The target is a cell wall hydrolase SleB domain-containing protein from Sandarakinorhabdus, possibly a single domain of the full protein. Its binding site spans helices, strands and loops, and mixes aromatic side chains with several arginines and a few acidic residues.

Target sequence: MALANVTSTSPPMGGQNAAEVAAATLAQDKADDAARRQAALDPKAVNCMAKVVHHEAGNQPKKGQIAVAQVLVNRVKQGFGDHVCEVANQRGQFFRLARYKPNRKSAEWAEAVAVARAVLAGDVPDHSKGALYFRATWKPANAFFRSRTKVTRLDDHVFYR

The starting design is a helical minibinder of 64 residues: MNLTEDQAQELLLFFYRFVRENQGPEKLKEFNREFYKIEAETSMSKALEILEEKYILPYIEKNQ

Predicted complex (target, then binder):
Amino acid sequence: MALANVTSTSPPMGGQNAAEVAAATLAQDKADDAARRQAALDPKAVNCMAKVVHHEAGNQPKKGQIAVAQVLVNRVKQGFGDHVCEVANQRGQFFRLARYKPNRKSAEWAEAVAVARAVLAGDVPDHSKGALYFRATWKPANAFFRSRTKVTRLDDHVFYR
Amino acid sequence: MNLTEDQAQELLLFFYRFVRENQGPEKLKEFNREFYKIEAETSMSKALEILEEKYILPYIEKNQ
Repeated sequence: MALANVTSTSPPMGGQNAAEVAAATLAQDKADDAARRQAALDPKAVNCMAKVVHHEAGNQPKKGQIAVAQVLVNRVKQGFGDHVCEVANQRGQFFRLARYKPNRKSAEWAEAVAVARAVLAGDVPDHSKGALYFRATWKPANAFFRSRTKVTRLDDHVFYR
Repeated sequence: MNLTEDQAQELLLFFYRFVRENQGPEKLKEFNREFYKIEAETSMSKALEILEEKYILPYIEKNQ
């Protein structure tokens, strides 16, 4: 900051300098932008994604939950469907999104919702490596997964494109 | 069909991929809706059998 002409006797009391004030302002601007992205999210998309995260990865570390949620976004981009809820409902007979009734008061549900909001807002790094599929590590890869490209593993999930 | 649960899941993944790649997202949505309906009325094996005949075999035959 090129205002070094101001002597040490003129700074405001409180011990802050211009660099500290600038950093605090930048942090507040980032927080404000994040809040606007969160407020603009489609509640239906958040709910659908949170159900998938809670059902498929509720016992996984946050990074794995994020990657599972990101698979839904990747599938929309790759033409599986036009909306996260449509894609989430393409998981087969063992999971019916509309029938899934999570305990919405649980900490696990709150965590799944937070993950869904962060992923939909684009506020987290890509942990999925563009994956379109995943499987549990304790299940051997079947012929379908062997025909796909393994892109990463996170705890109890292997991710494929 | 007399499939294990794992075999049925594998076949379903192949069917989803086939419909998406050859018929597009609207057909995949129809496929998925019909799968849930038939499975609820009968069984997973019967649903896979019916949907193979409706969504898979005609396209294989047409493109050979």

None of these binders has been made or tested, and all structures and binding effects are computed predictions. Each design applies one or more swaps to the baseline, the best binder up to that point.

The first swap is F14D, in the binder's first helix, where Phe14 rests against target Ala143 and Phe144. In this variant, predicted recognition of the target is poorer. The model cannot place it reliably, so its new contacts are unknown. Aspartate is short and charged, and probably makes a poor substitute for a ring covering a nonpolar patch.

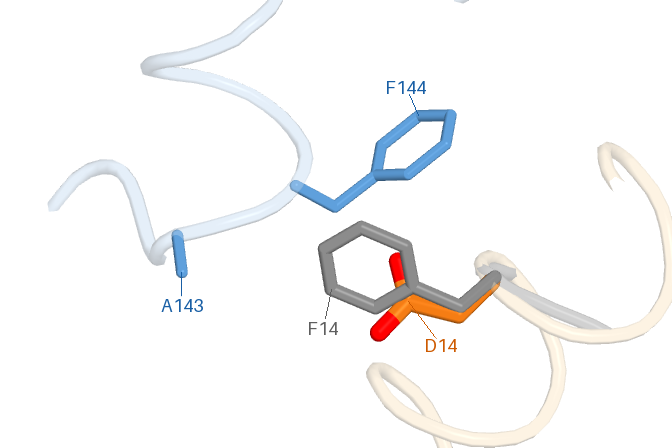
F14D overlaid on the baseline pose, with the old side chain gray, the new one orange, and target Ala143 and Phe144 blue. In every panel, a dashed line is a polar contact in that particular model; the text goes by what most predictions agree on, which may be fewer bonds.

The next design combines R20Y, E26K and E39L. Binder Arg20 hydrogen-bonds to the backbone of target Gln78 and touches Phe80. On the binder's second helix, Glu26 lies near the like-charged target Asp82, and Glu39 forms a salt bridge with target Arg96. With these swaps in place, the binder is predicted to underperform the baseline. No dependable pose emerges. Lys26 should relieve a repulsion, but the loss of the other polar contacts may outweigh that relief.

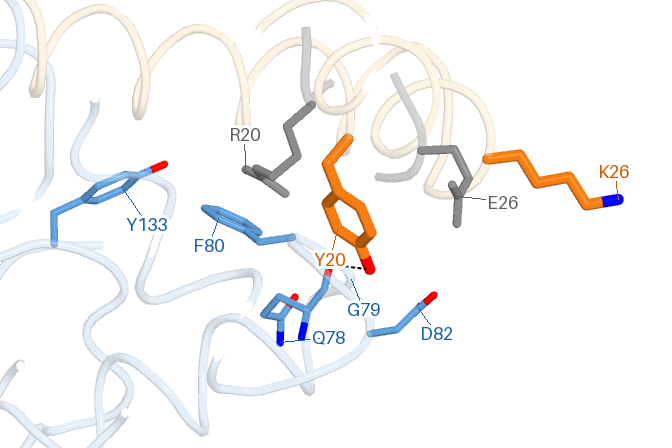
R20Y and E26K beside target Gln78, Gly79, Phe80, Asp82 and Tyr133.

L13S and Y36S alter both helices together. Binder Leu13 sits against target Phe144 and Phe145, while binder Tyr36 leans on target Arg96. The computed outcome for binding is a decline, and the bound arrangement is uncertain. Serine is probably too small to fill the space left by either residue, although the cost cannot be divided between them.

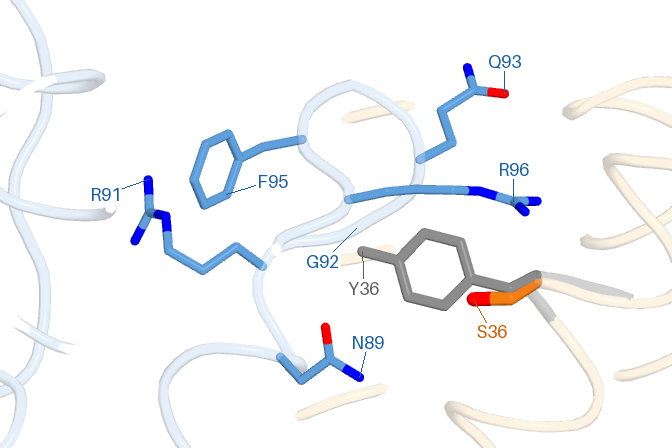
Y36S overlaid on the baseline pose, near target Arg91, Gly92, Phe95 and Arg96.

N32M replaces a second-helix asparagine that hydrogen-bonds to the backbone of target Asn89 and contacts Gln90. The swap is expected to make the binder less potent than the baseline. Its contacts cannot be assigned, but methionine has no side-chain hydrogen-bond donor, which suggests that the amide matters here.

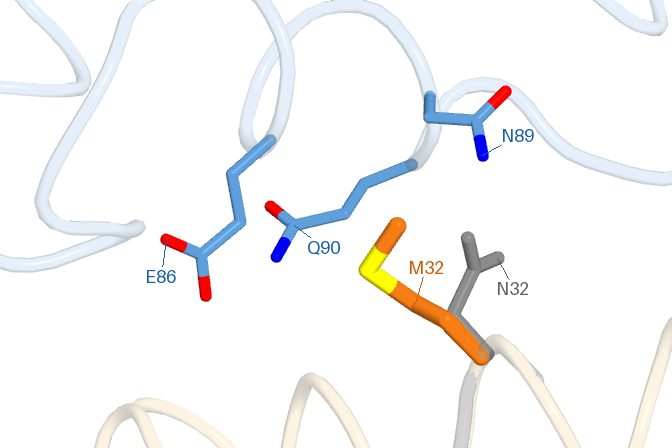
N32M overlaid on the baseline pose, near target Glu86, Asn89 and Gln90.

Another design joins E5M, N32K and Y36Q. Binder Glu5 has no consistent partner, whereas Asn32 meets target Asn89 and Gln90, and Tyr36 meets target Arg96. Modelled recognition is poorer in this variant, which has no well-defined placement. Losing the short amide or the aromatic ring could be responsible, as could adding a positive charge near an arginine-bearing loop.

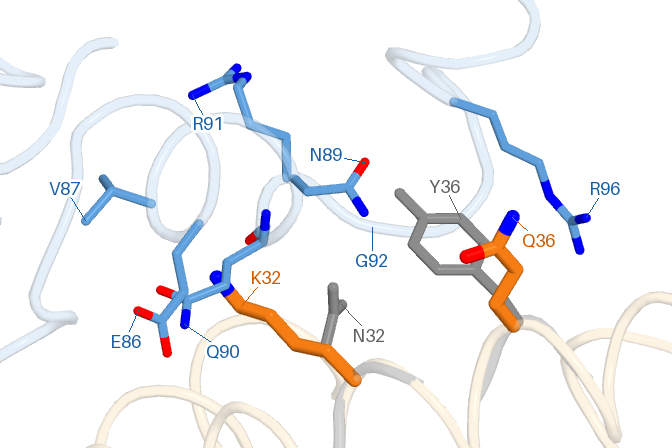
Y36Q and N32K overlaid on the baseline pose, near target Glu86, Asn89, Gln90, Arg91 and Arg96.

E10K and R20Y both fall in the first helix. Binder Glu10 touches target Asn142 and hydrogen-bonds to the backbone of Ala143, while binder Arg20 engages target Gln78 and Phe80. With this pair in place, the binder appears in the model to fall short of the baseline. The geometry is unresolved, but either swap could remove a hydrogen bond to the target's backbone. Both designs containing R20Y carry other swaps, so its own effect is unknown.

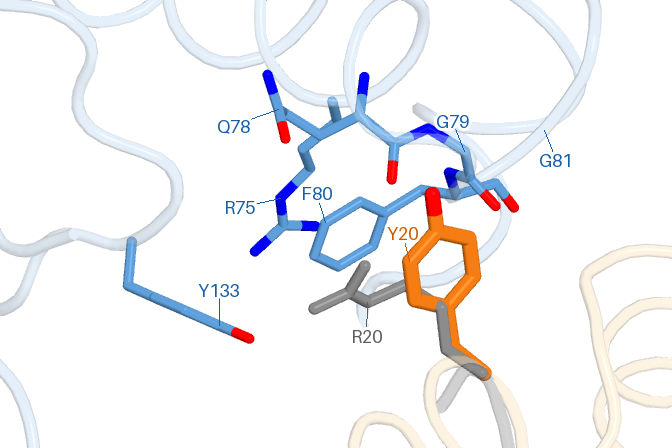
R20Y overlaid on the baseline pose, near target Arg75, Gln78, Phe80 and Tyr133.

The second helix next receives K29Q, F35L and A40W. Binder Lys29 lies against target Glu86, while binder Phe35 and Ala40 make no lasting contact with the target. The predicted outcome is a decline in binding, with no trustworthy pose. Removing a positive charge beside a glutamate may cost some attraction, and the other swaps may disturb the binder's own packing.

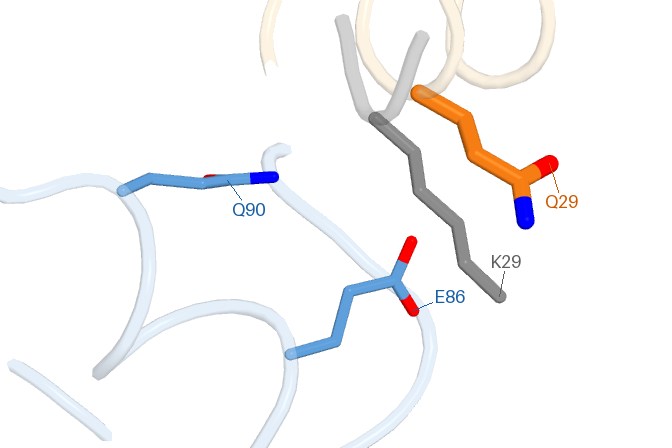
K29Q overlaid on the baseline pose, near target Glu86 and Gln90.

E10N and K29Y replace the glutamate beside target Asn142 and Ala143 and the lysine beside target Glu86. Together they are expected to lower binding potency. The new side chains cannot be located with confidence. Asparagine may be too short to keep the glutamate's contacts, and tyrosine lacks the charge that complements Glu86.

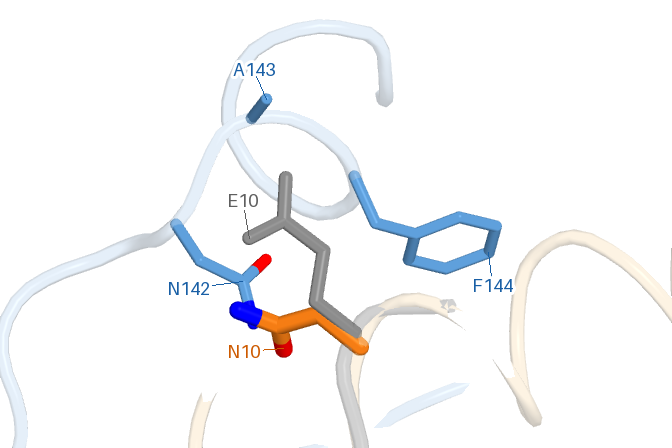
E10N overlaid on the baseline pose, near target Asn142, Ala143 and Phe144.

L28I exchanges a second-helix leucine, which rests on target Phe80, for its isomer. In the L28I variant, computed recognition is poorer, and there is no reliable structure to explain why. Isoleucine branches closer to the backbone, so it may fit the ring or the helix less well despite its similar hydrophobicity. The starting design remains the baseline.

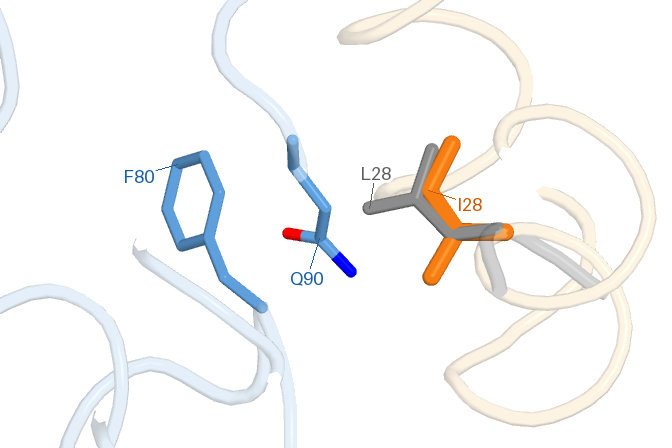
L28I overlaid on the baseline pose, near target Phe80 and Gln90.

Q9E and Y16E introduce glutamates into the first helix. Binder Gln9 only grazes target Arg91, and binder Tyr16 lies against target Gln90. With both in place, the binder is predicted to outbind the baseline by a wide margin. Glu9 forms a salt bridge with target Arg91 and contacts Gly92, while Glu16 pairs with target Arg75. Elsewhere, binder Arg20 gains a hydrogen bond to target Gln78 and binder Lys29 settles against target Gly79 and Gly81, although binder Leu12 and Asn32 lose their packing against target Gly92 and Gln90, respectively. Charge complementarity is the likely reason for the gain, but neither swap can be credited alone. Both are carried into the new baseline.

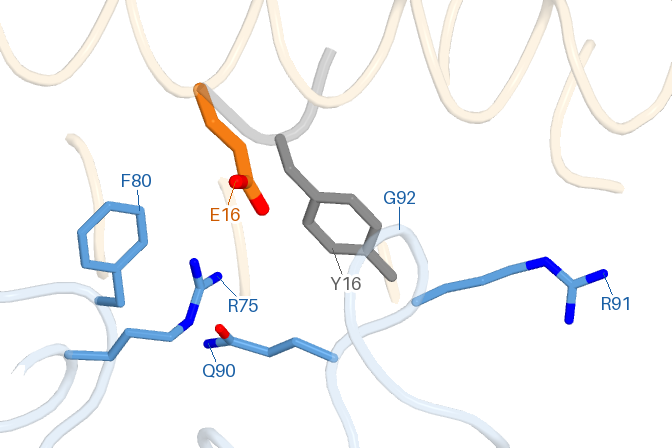
Y16E beside target Arg75, Phe80, Gln90, Arg91 and Gly92.

F14D, E39L and S43D are applied to this baseline. Binder Phe14 still covers target Ala143 and Phe144, Glu39 pairs with target Arg96, and Ser43, in a binder loop, has no regular partner. The modelled outcome for binding is a steep decline, and no convincing pose remains. F14D is a plausible contributor because it is also unfavorable alone, and losing the salt bridge may add to the cost. The swaps are dropped.

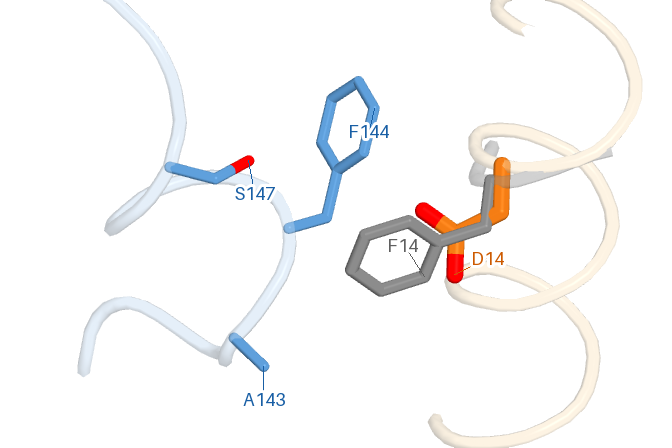
F14D beside target Ala143, Phe144 and Ser147.

The following design carries D6M, E10M and R33K. In the baseline, binder Asp6 pairs with target Lys139, Glu10 contacts target Asn142 and Ala143, and Arg33 forms salt bridges with target Asp82 and Glu86. These swaps are expected to render the binder more potent. Met6 has no steady partner, Met10 keeps the Asn142 contact without the hydrogen bond to Ala143, and Lys33 preserves the salt bridges. Binder Glu9 and Arg20 gain packing against target Arg91 and Gln78, respectively, and binder Lys29 trades its packing on target Gly79 for a hydrogen bond between their backbones. Meanwhile, binder Glu16 loses its bridge to target Arg75, and binder Leu13 loses a contact with target Tyr133. This mix of gains and losses does not clearly explain the result. All three swaps join the baseline.

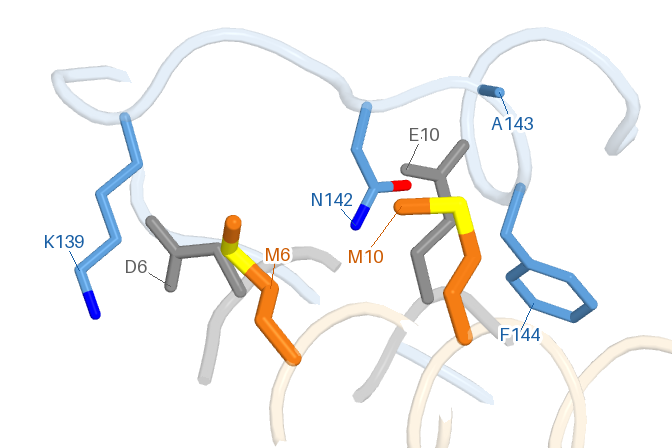
E10M and D6M beside target Lys139, Asn142, Ala143 and Phe144.

F14R and E16L replace the ring over target Ala143 and Phe144 and the glutamate that now rests against target Phe80. In this variant, predicted recognition is far poorer, and its position on the target is uncertain. Arginine, like aspartate, puts a charge where a nonpolar side chain seems preferred, while Leu16 removes an acid from a helix facing target arginines. Either could account for the loss, and neither is kept.

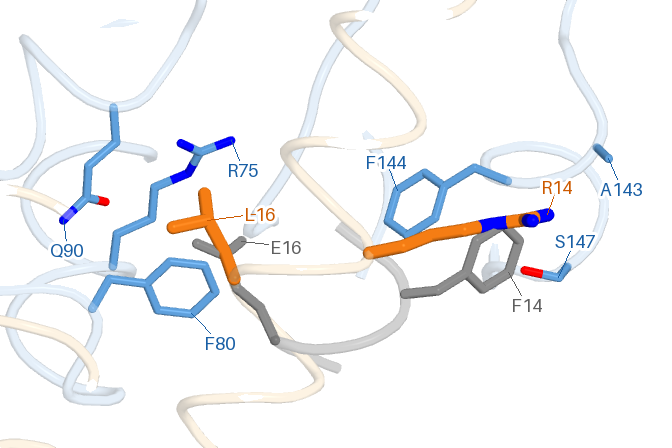
F14R and E16L beside target Arg75, Phe80, Gln90, Ala143 and Phe144.

N32K is now made alone, in a baseline where binder Asn32 hydrogen-bonds to the backbone of target Phe80. With lysine in place, the binder is computed to trail the baseline by a wide margin, without a settled pose. Since methionine is also unfavorable here, charge is unlikely to be the whole explanation. The position probably suits a short amide that can meet the target's backbone at close range, and Asn32 stays.

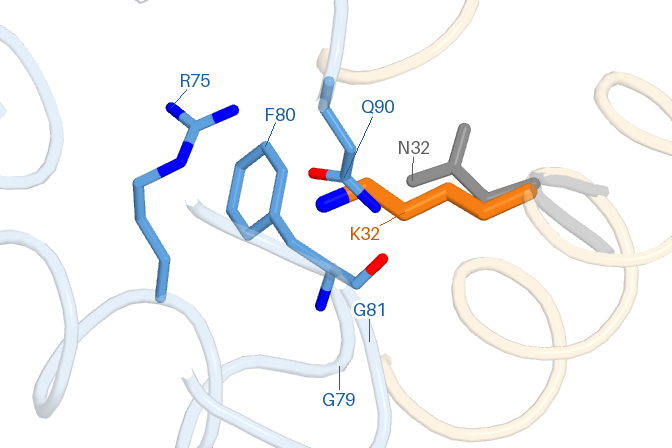
N32K overlaid on the baseline pose, near target Arg75, Gly79, Phe80, Gly81 and Gln90.

E9N and M10F change neighbors in the first helix. Binder Glu9 forms a salt bridge with target Arg91 and lies against it and Gly92, while binder Met10 touches target Asn142. The predicted outcome for binding is a decline. Asn9 retains only the Gly92 contact, whereas Phe10 spreads over target Asn142, Ala143 and Phe144. Binder Leu12 gains packing against target Arg91 as Glu39 loses it, and binder Arg20 no longer rests on target Gln78. The ring's wider contact may fail to repay the lost salt bridge, though the two effects are not separated. The baseline is unchanged.

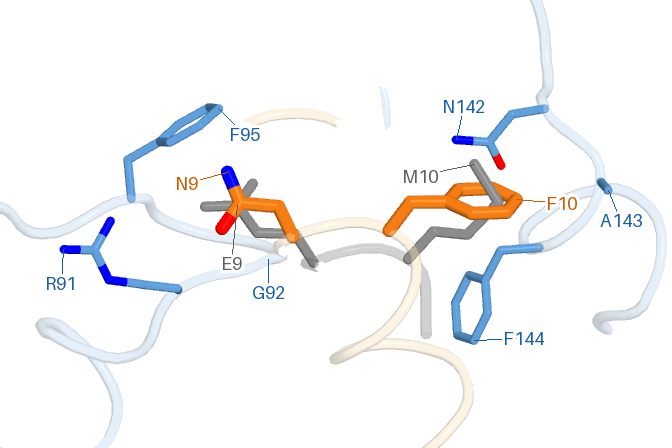
M10F and E9N beside target Arg91, Gly92, Asn142, Ala143 and Phe144.

R17A shortens a first-helix arginine that hydrogen-bonds to target Ser147 and lies against target Phe144 and Arg148, close to the latter's positive charge. The swap is expected to make the binder more potent than the baseline. Ala17 only brushes target Tyr133, Phe144 and Arg148, and binder Arg20 shifts its packing from target Gln78 to Leu132. Relief of repulsion or crowding near Arg148 probably outweighs the contacts given up, and the swap is kept.

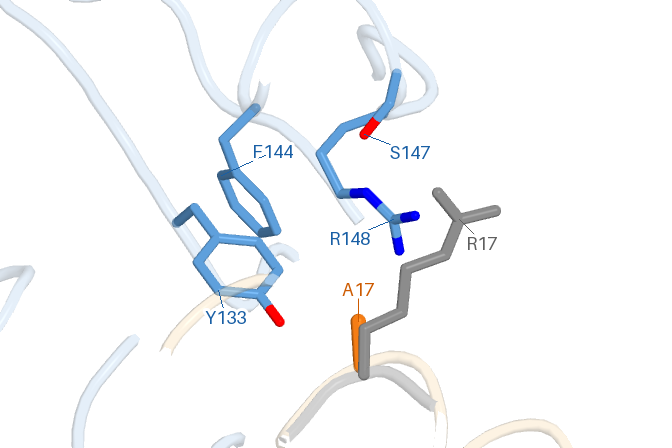
R17A beside target Tyr133, Phe144, Ser147 and Arg148.

The best design overall carries D6M, Q9E, E10M, Y16E, R17A and R33K. It has a confidently modelled interface and is predicted to bind far better than the start.

Final sequence: MNLTEMQAEMLLLFFEAFVRENQGPEKLKEFNKEFYKIEAETSMSKALEILEEKYILPYIEKNQ

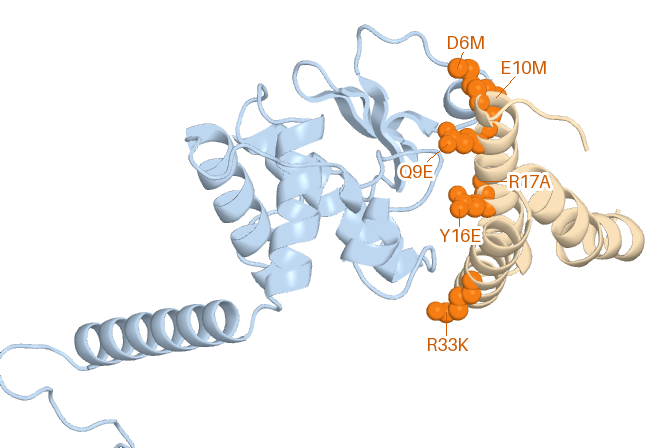
The whole final complex, with the target pale blue, the binder pale orange and the side chains that differ from the start shown as orange spheres.

Against this target, the predictions favor nonpolar side chains over its phenylalanines, flanked by complementary charges. Binder Leu13 and Phe14 cover target Phe144, with binder Met10 alongside at target Asn142, and binder Leu28 covers target Phe80. Binder Asn32 supplies a short amide to the target's backbone, and binder Tyr36 lies against target Gln90 while hydrogen-bonding to the backbone of Arg91. Acids at binder positions 5, 9 and 39 pair with target Arg91, binder Glu21 pairs with target Arg148, and binder Lys29 and Lys33 meet target Asp82. Glutamate at binder position 16 belongs to the favored combination too, although it finishes against target Phe80 without its salt bridge.

The firmest guidance comes from swaps made alone, since the other assignments rest on modelled contacts or grouped changes. Those predictions favor phenylalanine at binder position 14, a small neutral residue at 17, leucine at 28 and asparagine at 32. They argue against a charge at 14, an arginine at 17 beside target Arg148, branching close to the backbone at 28, and a long side chain in place of the amide at 32.